Sequence changes in a nanobody designed against FtsK

The target is the DNA translocase FtsK from Pseudomonadota, possibly a single domain of it.

Target sequence: APGESSGEADPMYDQAVAIVLQHRKASISLVQRHLRIGYNRAARLLEQMEKSGLVGALAANEDLSRFIL

Starting nanobody, numbered sequentially rather than by an antibody scheme: QVQLQESGGGLVQPGGSLRLSCAASGDISNSLFLGWYRQSPGKQRELVATILINGRIVHVYSVKGRFTISRENAKNAWYLQMNSLKPEDTGVYYCHAMFLTGAESWGQGTQVTVSS

Here is the predicted structure of the unmutated complex.
């Protein structure tokens, strides 16, 4: 039925995940630009990704040679 | 490390269908993402569709309604059913997995060519 809860819990979260995966970058400004949302909402979406382990998994794949020592 | 192998690519006419399969060498139950990417000539590799850990499916807009991603955990496999294929769908399709540990695996790619 129209307007019912059809199991779509957070379409912004899924879209934010797609953006982060496409660009391989967990960035608030990237999510803001692509979703056209404010800072606080983008930050909350990234916080949800961090709690799910997504951000940590992406960071773990970075080469340590990119750090300036 | 889990190894991935794609199959099911080929040459097809516009409007046709193909089903891609990704076979993993190990358990996929702990995945964050199981997905498909593609790379067209002269372009960057781009996401096509992915299954998230909570079971939610994300398709990019250009394939929504035409492509369907699915998984079979018992077989350590996931699939991309591609219908209503268009010439712009031509490219190398890669399966992709990212796990809770941070481990990431890519297949070697399978060619899909849509040509009249």
């Amino acid at each position: 039925a129209p307007g019912e809860s059809s199991g779509e819990a957070d379409p912004m979260y899924d879209q934010a995940v797609a953006i982060v995966l496409q660009h391989r970058k967990a960035s608030i400004s990237l999510v803001q630009r692509h979703l056209r949302i404010g800072y606080n909402r983008a930050a909350r979406l990234l916080e949800q990704m961090e709690k799910s382990g997504l951000v940590g998994a992406l960071a773990a794949n970075e080469d340590l040679s990119r750090f300036i020592l | 490390q889990v190894q991935l192998q794609e199959s099911g690519g080929g040459l097809v006419q516009p409007g046709g269908s193909l089903r891609l399969s990704c076979a993993a060498s190990g358990d996929i139950s702990n995945s964050l993402f199981l997905g498909w990417y593609r790379q067209s000539p002269g372009k960057q590799r781009e996401l096509v569709a992915t299954i998230l850990i909570n079971g939610r499916i994300v398709h990019v807009y250009s394939v929504k309604g035409r492509f369907t991603i699915s998984r079979e955990n018992a077989k350590n496999a996931w699939y991309l059913q591609m219908n209503s294929l268009k010439p712009e769908d031509t490219g190398v399709y890669y399966c992709h997995a990212m796990f809770l540990t941070g481990a990431e695996s890519w297949g070697q790619g399978t060619q899909v060519t849509v040509s009249s």

All structures described here, and the effect of every sequence change, are computational predictions rather than measurements.

Step 1. F99L replaces an aromatic ring in the nanobody's CDR3 with a branched aliphatic side chain. The starting design, which serves as the current lead, has no reliable placement on the target, so F99 has no assignable contacts. The modelled interface is essentially unchanged. The variant's placement is just as uncertain, and the substitution is not kept.

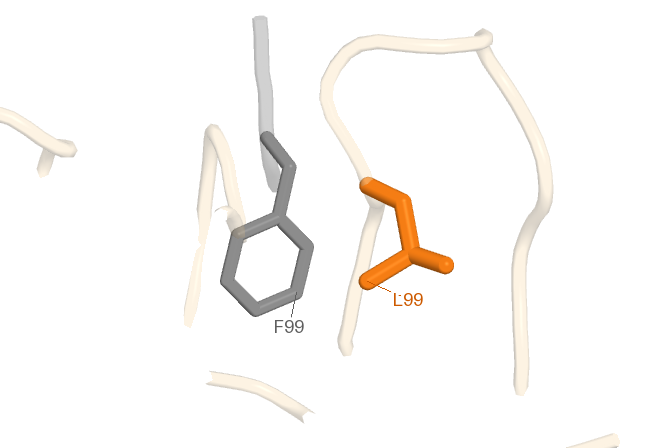
The F99L site, with the old side chain in gray and the new one in orange; target residues, blue in these close-ups, are too distant to be drawn here. Here and below, any dashes link polar atoms that lie close in one sampled model; a bond that most other predictions lack is treated as absent in the text.

Step 2. L52R puts a long, positively charged side chain in CDR2, where the leucine has no defined partner. The predicted effect is negative. The variant also lacks a dependable pose, so contacts cannot explain the result, although the position may prefer a nonpolar residue. The current lead keeps L52.

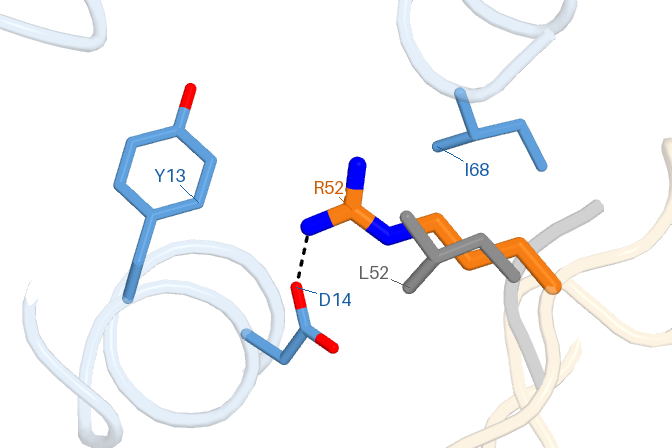
L52R with target Y13, D14 and I68, the old binder superposed on the new pose.

Step 3. L100F exchanges a CDR3 leucine, likewise without assignable contacts, for an aromatic residue. The modelled interaction is about as strong as before. F100 makes no consistent contact with the target, which may be why the ring adds nothing, and it is not retained.

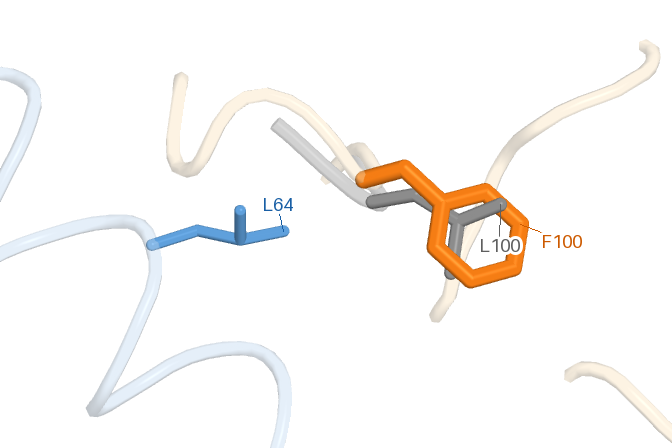
L100F with target L64, the old binder superposed on the new pose.

Step 4. T50N changes a β-branched CDR2 residue, whose partners are undefined, to a polar amide. The modelled interface deteriorates. With neither design reliably docked, no particular contact can be held responsible, and T50 stays.

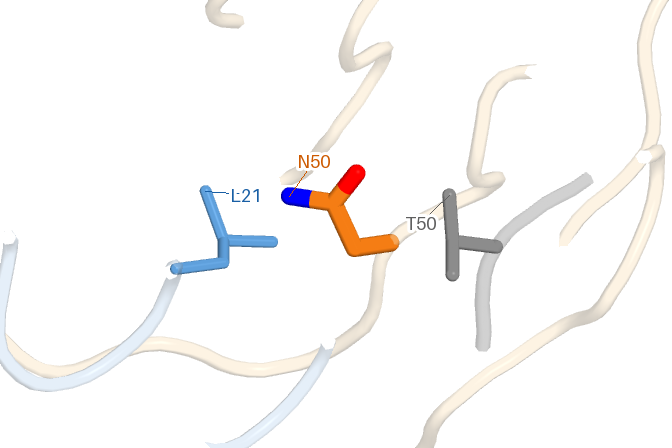
T50N with target L21.

Step 5. F99W enlarges the ring at CDR3 position 99, still in a nanobody with no settled orientation on the target. The modelled interaction gets stronger, and this variant becomes the current lead. A pose can now be assigned, in which W99 only grazes target A57. So light a contact hardly explains the gain. Since leucine made no difference here, the larger indole may act by supporting a suitable loop conformation.

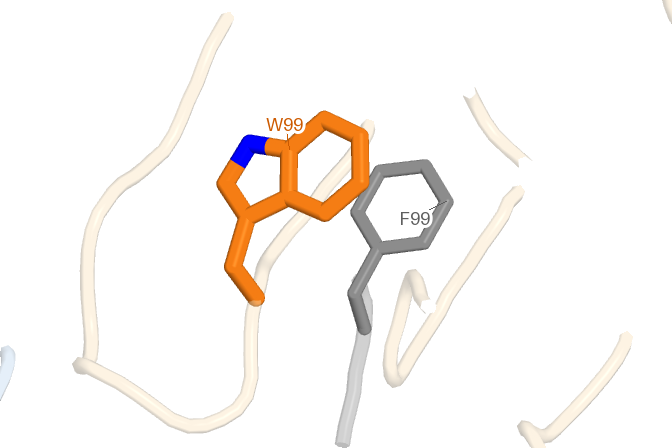
The F99W site, with no target residue near enough to be drawn.

Step 6. I57R + M98I alters CDR2 and CDR3 together. Nanobody I57 lightly touches target D14, while M98 packs against target L58 and N61. The predicted effect is negative, and both substitutions are dropped. R57 still only brushes D14, without forming a salt bridge, and I98 trades the methionine's packing for a marginal contact with target R24. Nanobody E104 loses its hydrogen bond to target N61. Elsewhere, nanobody T50 gains packing on target L21, and nanobody H59 and Y61 gain backbone hydrogen bonds to target Q15. These gains apparently fail to offset the loosening of CDR3, though neither substitution is tested alone.

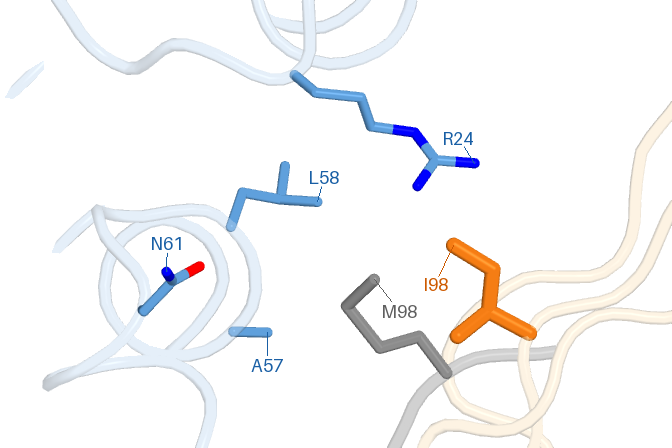
M98I with target R24, A57, L58 and N61.

Step 7. L52Y introduces a bulky phenol in CDR2, where the leucine makes a slight contact with target Y13. The modelled interface deteriorates sharply. The variant can no longer be placed reliably and is discarded. As arginine was also unfavorable here, the site plausibly has little tolerance for side chains larger and more polar than leucine.

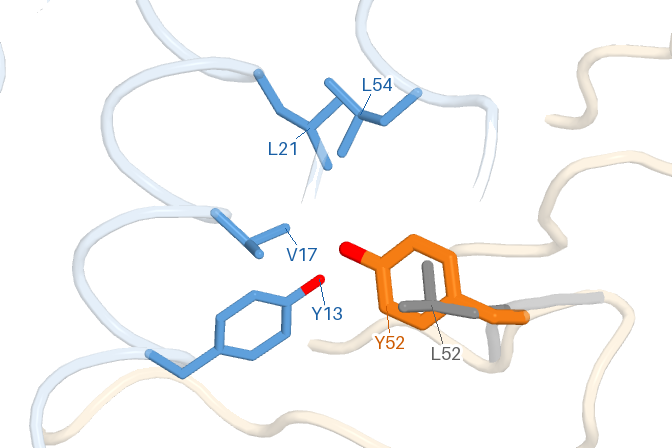
L52Y with target Y13, V17, L21 and L54, the variant superposed on the earlier design's pose.

Step 8. L32Y + L100T changes two leucines that face the same stretch of the target. L32 in CDR1 skims target S52, G53, L54 and A57, and L100 in CDR3 skims target G53 and A57. The modelled interaction gets weaker, so the current lead stands. Y32 packs on A57, T100 has no persistent partner, and the hydrogen bond from nanobody E104 to target N61 is again lost. A large ring at position 32 could displace CDR3, but its effect cannot be separated from that of the threonine.

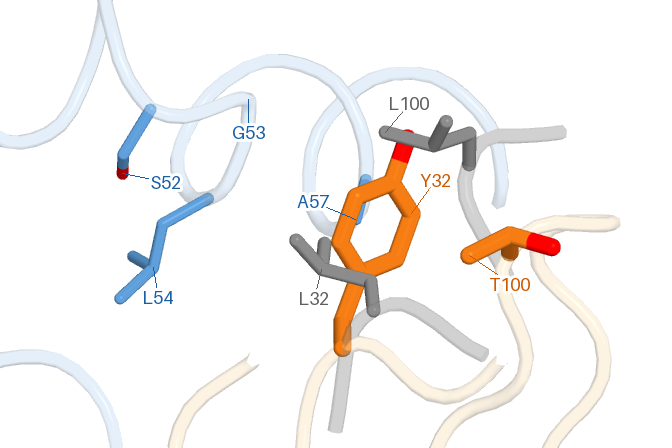
L32Y + L100T with target S52, G53, L54 and A57.

Step 9. V58I adds a methylene group to a CDR2 residue that packs against D14 and V17 on a target helix. The modelled interface improves, and the substitution is carried forward. Nanobody I58 has the same partners as the valine. It probably fills the space against V17 and the aliphatic part of D14 more completely, while keeping the same nonpolar, β-branched character.

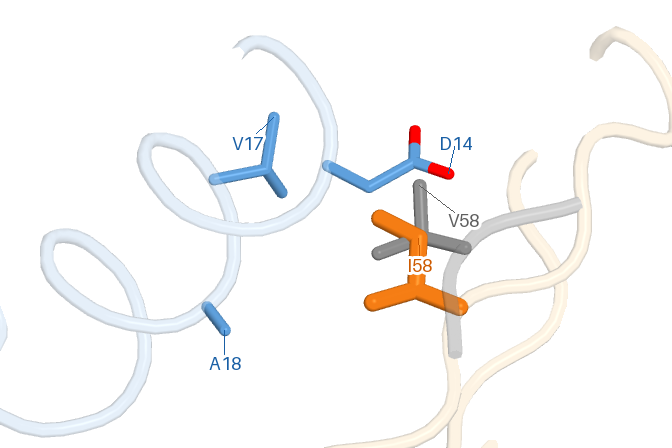
V58I with target D14, V17 and A18.

Step 10. F33Y + N54D adds a hydroxyl in CDR1 and a negative charge in CDR2. Nanobody F33 packs on target L21, whereas N54 has no regular contact with the target. The predicted effect is positive, and both substitutions enter the current lead. Y33 packs on target L54 as well as L21, while nanobody D54 remains without a steady partner. In addition, nanobody L32 now packs on target G53, and nanobody T50 on target L21. The contacts suggest a closer fit over the target's leucines, but the gain belongs to the pair and cannot be assigned to the tyrosine alone.

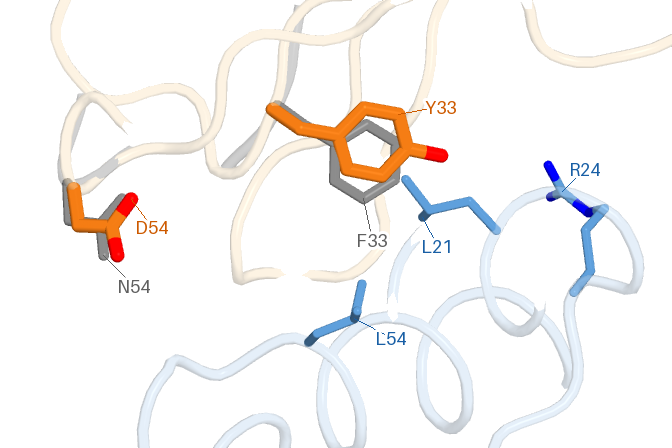
F33Y + N54D with target L21, R24 and L54.

Step 11. L32A trims to a methyl group the CDR1 side chain that packs on target G53 and L54. The modelled interaction gets stronger, and the variant takes over as the current lead. A32 only lightly touches target G53 and A57, and nanobody L100 no longer packs on G53. The gain thus comes with less packing, and the contacts alone do not account for it. One possibility is that bulk here crowds the target backbone around G53, which would also fit the result with tyrosine in step 8.

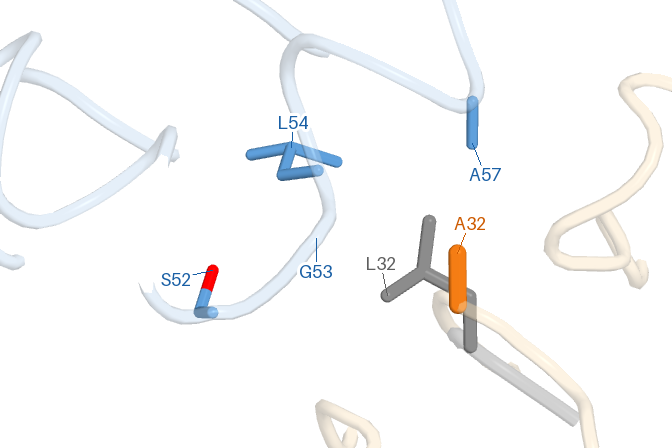
L32A with target S52, G53, L54 and A57.

Step 12. Y33V + R56Y + L100F touches all three CDRs. Nanobody Y33 packs on target L21 and L54, R56 packs on target Y13 and forms a salt bridge with target D14, and L100 grazes target G53, A57 and A60. The predicted effect is strongly negative. No trustworthy pose remains, and the set is rejected. Valine would cover less of the leucine patch, and tyrosine cannot replace the arginine's charge pairing. Either loss could matter, and a contribution from F100 is not excluded.

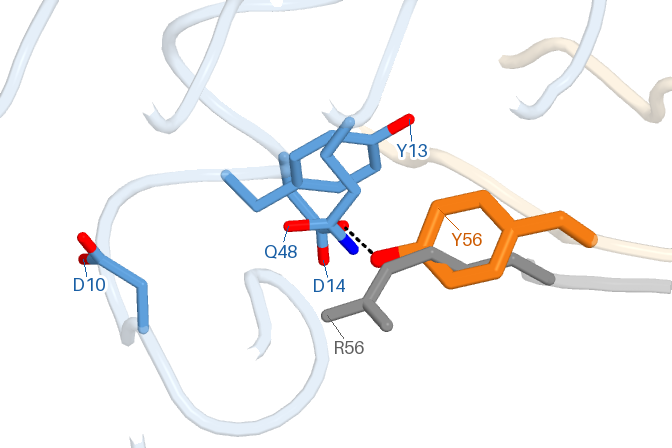
R56Y with target D10, Y13, D14 and Q48.

Step 13. L100G removes the CDR3 side chain that lies loosely against target G53, A57 and A60. The modelled interface neither improves nor deteriorates appreciably. G100 makes similarly faint contacts, with target G56, A57 and A60, suggesting that the leucine side chain contributes little. The current lead is unchanged.

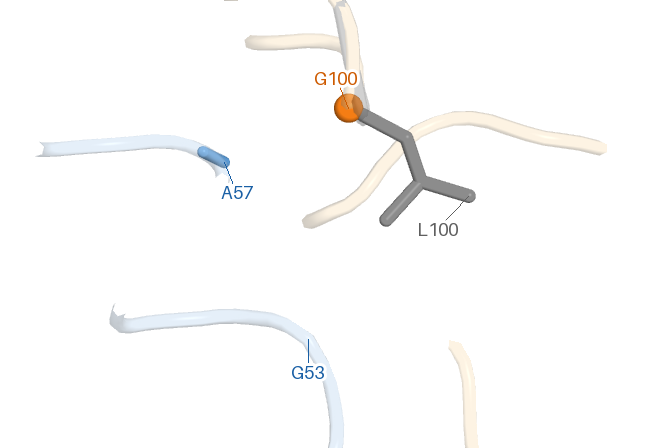
L100G with target G53 and A57.

Step 14. A103E places an acidic side chain at a CDR3 position that just reaches target L64. The predicted effect is neutral. E103 keeps the same marginal contact and finds no charged partner, as would be expected at the rim of an interface. The substitution is not adopted.

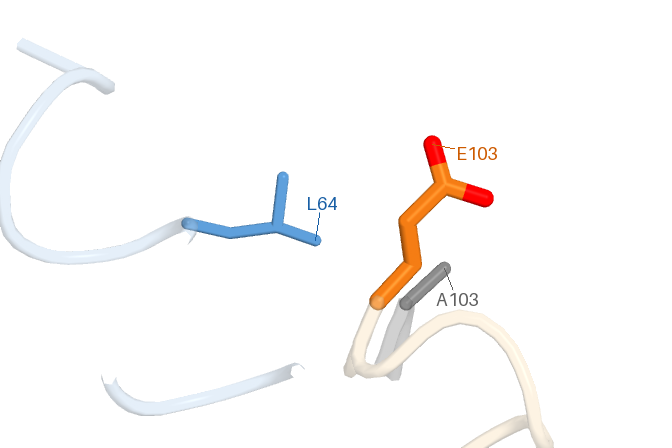
A103E with target L64.

Step 15. Y33T + M98Q + G102D makes three contact positions more polar. Nanobody Y33 covers target L21 and L54, M98 packs on target A57, L58 and N61, and G102 forms a backbone hydrogen bond with target N61. The modelled interaction gets much weaker, and none of the substitutions is kept. The variant has no well-defined position on the target. Threonine and glutamine probably suit these largely nonpolar surfaces poorly, and aspartate may restrict a backbone conformation open to glycine, but their shares are unresolved.

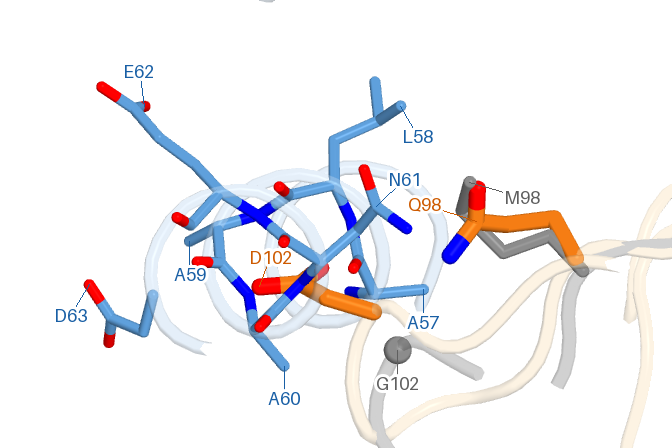
M98Q + G102D with target A57, L58, A60 and N61 and their neighbors, the variant superposed on the earlier design's pose.

Step 16. A32S + L52T + I58T introduces small hydroxyl-bearing residues in CDR1 and CDR2. Nanobody A32 brushes target G53 and A57, L52 packs on target V17, and I58 packs on target D14 and V17. The modelled interface deteriorates markedly. The docking becomes unreliable, and the current lead is retained. Shortening both side chains around V17 and making them polar is a likely cause, although the serine may also play a part.

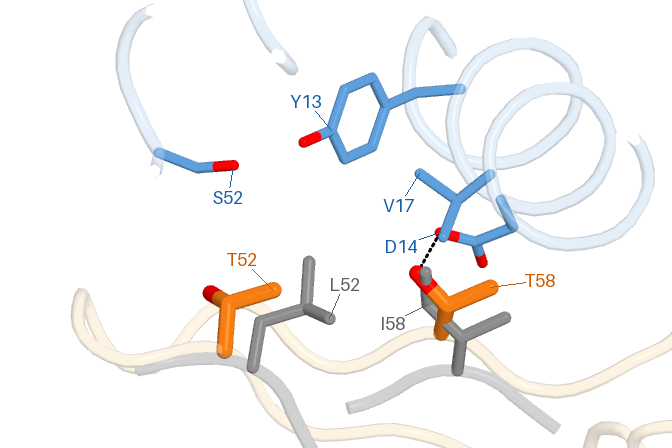
L52T + I58T with target Y13, D14, V17 and S52.

Step 17. M98F substitutes a rigid ring for the flexible CDR3 side chain lying against target A57, L58 and N61. The predicted effect is negative, and methionine stays. F98 packs on the same residues, so the identity of the partners does not explain the decline. Shape may be the issue: a slender, unbranched methionine could follow this helical surface better than phenylalanine, or than the isoleucine of step 6.

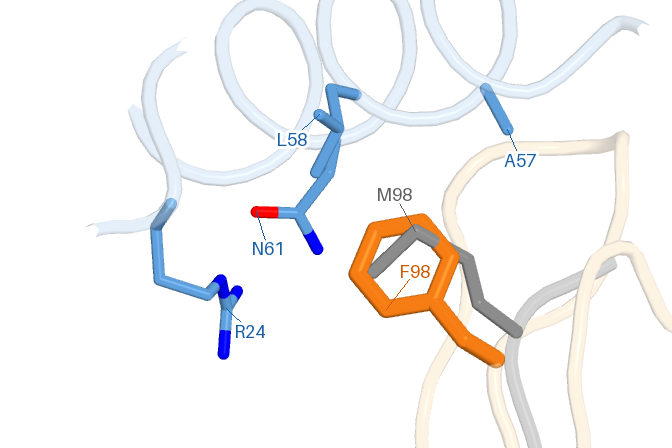
M98F with target R24, A57, L58 and N61.

Step 18. Y33L + I58R + E104H again spans the three CDRs. Nanobody Y33 packs on target L21 and L54, and I58 on target D14 and V17, while E104 forms a salt bridge with target R24 and a hydrogen bond with target N61. The modelled interaction gets far weaker. The variant has no dependable pose and is set aside. It removes an aromatic ring, puts a charge against V17 and gives up the acidic partner of R24, any of which might be costly. The nearby negative charge of D14 is evidently not enough to rescue the arginine-bearing variant.

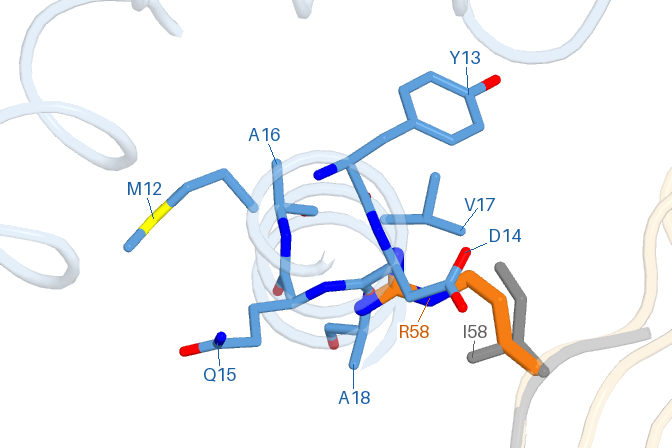
I58R with the target stretch from M12 to A18, including D14 and V17, the variant superposed on the earlier design's pose.

Step 19. L34I + I53G + L100G changes one residue in each CDR. Nanobody L34 has no stable target contact, I53 lightly touches target S52, and L100 skims target G53, A57 and A60. The modelled interface improves, and all three substitutions are carried forward. Nanobody I34 remains out of contact, nanobody G53 still grazes S52, and G100 brushes target G56, A57 and A60. The notable addition is that nanobody D54 now packs on target S52, perhaps because the adjacent glycine lets CDR2 bend closer. L100G alone was neutral in step 13, so the gain probably requires L34I, I53G or both.

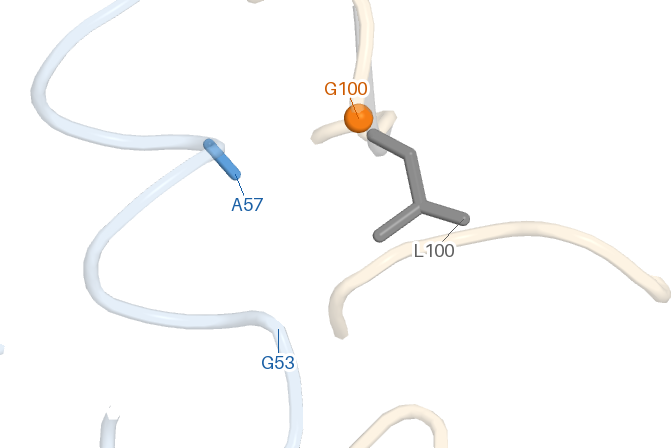
L100G with target G53 and A57.

The design from step 19 is the best overall, carrying L32A + F33Y + L34I + I53G + N54D + V58I + F99W + L100G. Its modelled interface is greatly improved over the start and is predicted with confidence.

Final nanobody sequence: QVQLQESGGGLVQPGGSLRLSCAASGDISNSAYIGWYRQSPGKQRELVATILGDGRIIHVYSVKGRFTISRENAKNAWYLQMNSLKPEDTGVYYCHAMWGTGAESWGQGTQVTVSS

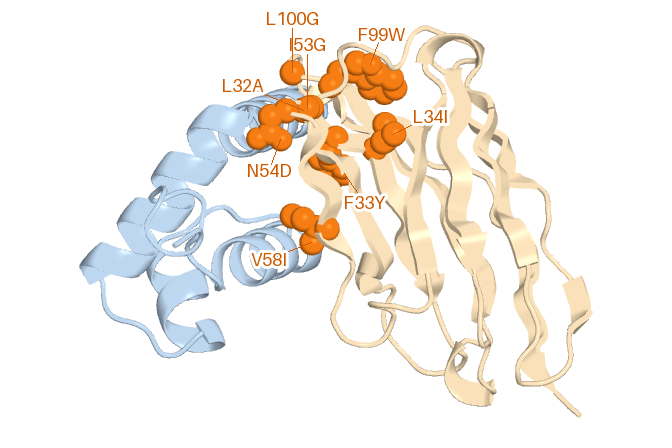
The whole final complex, with the target in pale blue, the nanobody in pale orange and the side chains that differ from the start as orange spheres.

For this target, the predictions favor nonpolar packing across two helical segments, flanked by complementary charges. On the segment from target Y13 to Q22, V17 is met by nanobody L52 and I58, where medium-sized aliphatic side chains fare best. Target L21 is covered by nanobody Y33, T50 and framework L47, with Y33 extending to target L54 and L47 to target A18. The framework also supplies backbone hydrogen bonds to target Q22, through R45 and L47. On the other segment, target A57, L58 and N61 appear to suit a flexible methionine at nanobody position 98, with G102 making a backbone hydrogen bond to N61. The charge pairs are nanobody R56 with target D14, supported by packing on target Y13, and nanobody E104 with target R24, supported by a hydrogen bond to target N61.

Around this core, the predictions favor alanine over leucine at nanobody position 32 and tryptophan at 99, although neither makes much direct contact, and the best design has D54 resting on target S52 beside a glycine at 53. Nanobody positions 100 and 103 appear tolerant. The predictions argue against arginine or tyrosine at nanobody position 52, asparagine at 50 and phenylalanine at 98. They also disfavor removing the ring at 33, making 58 or 98 polar, and disturbing R56, G102 or E104, although that evidence comes only from combined substitutions.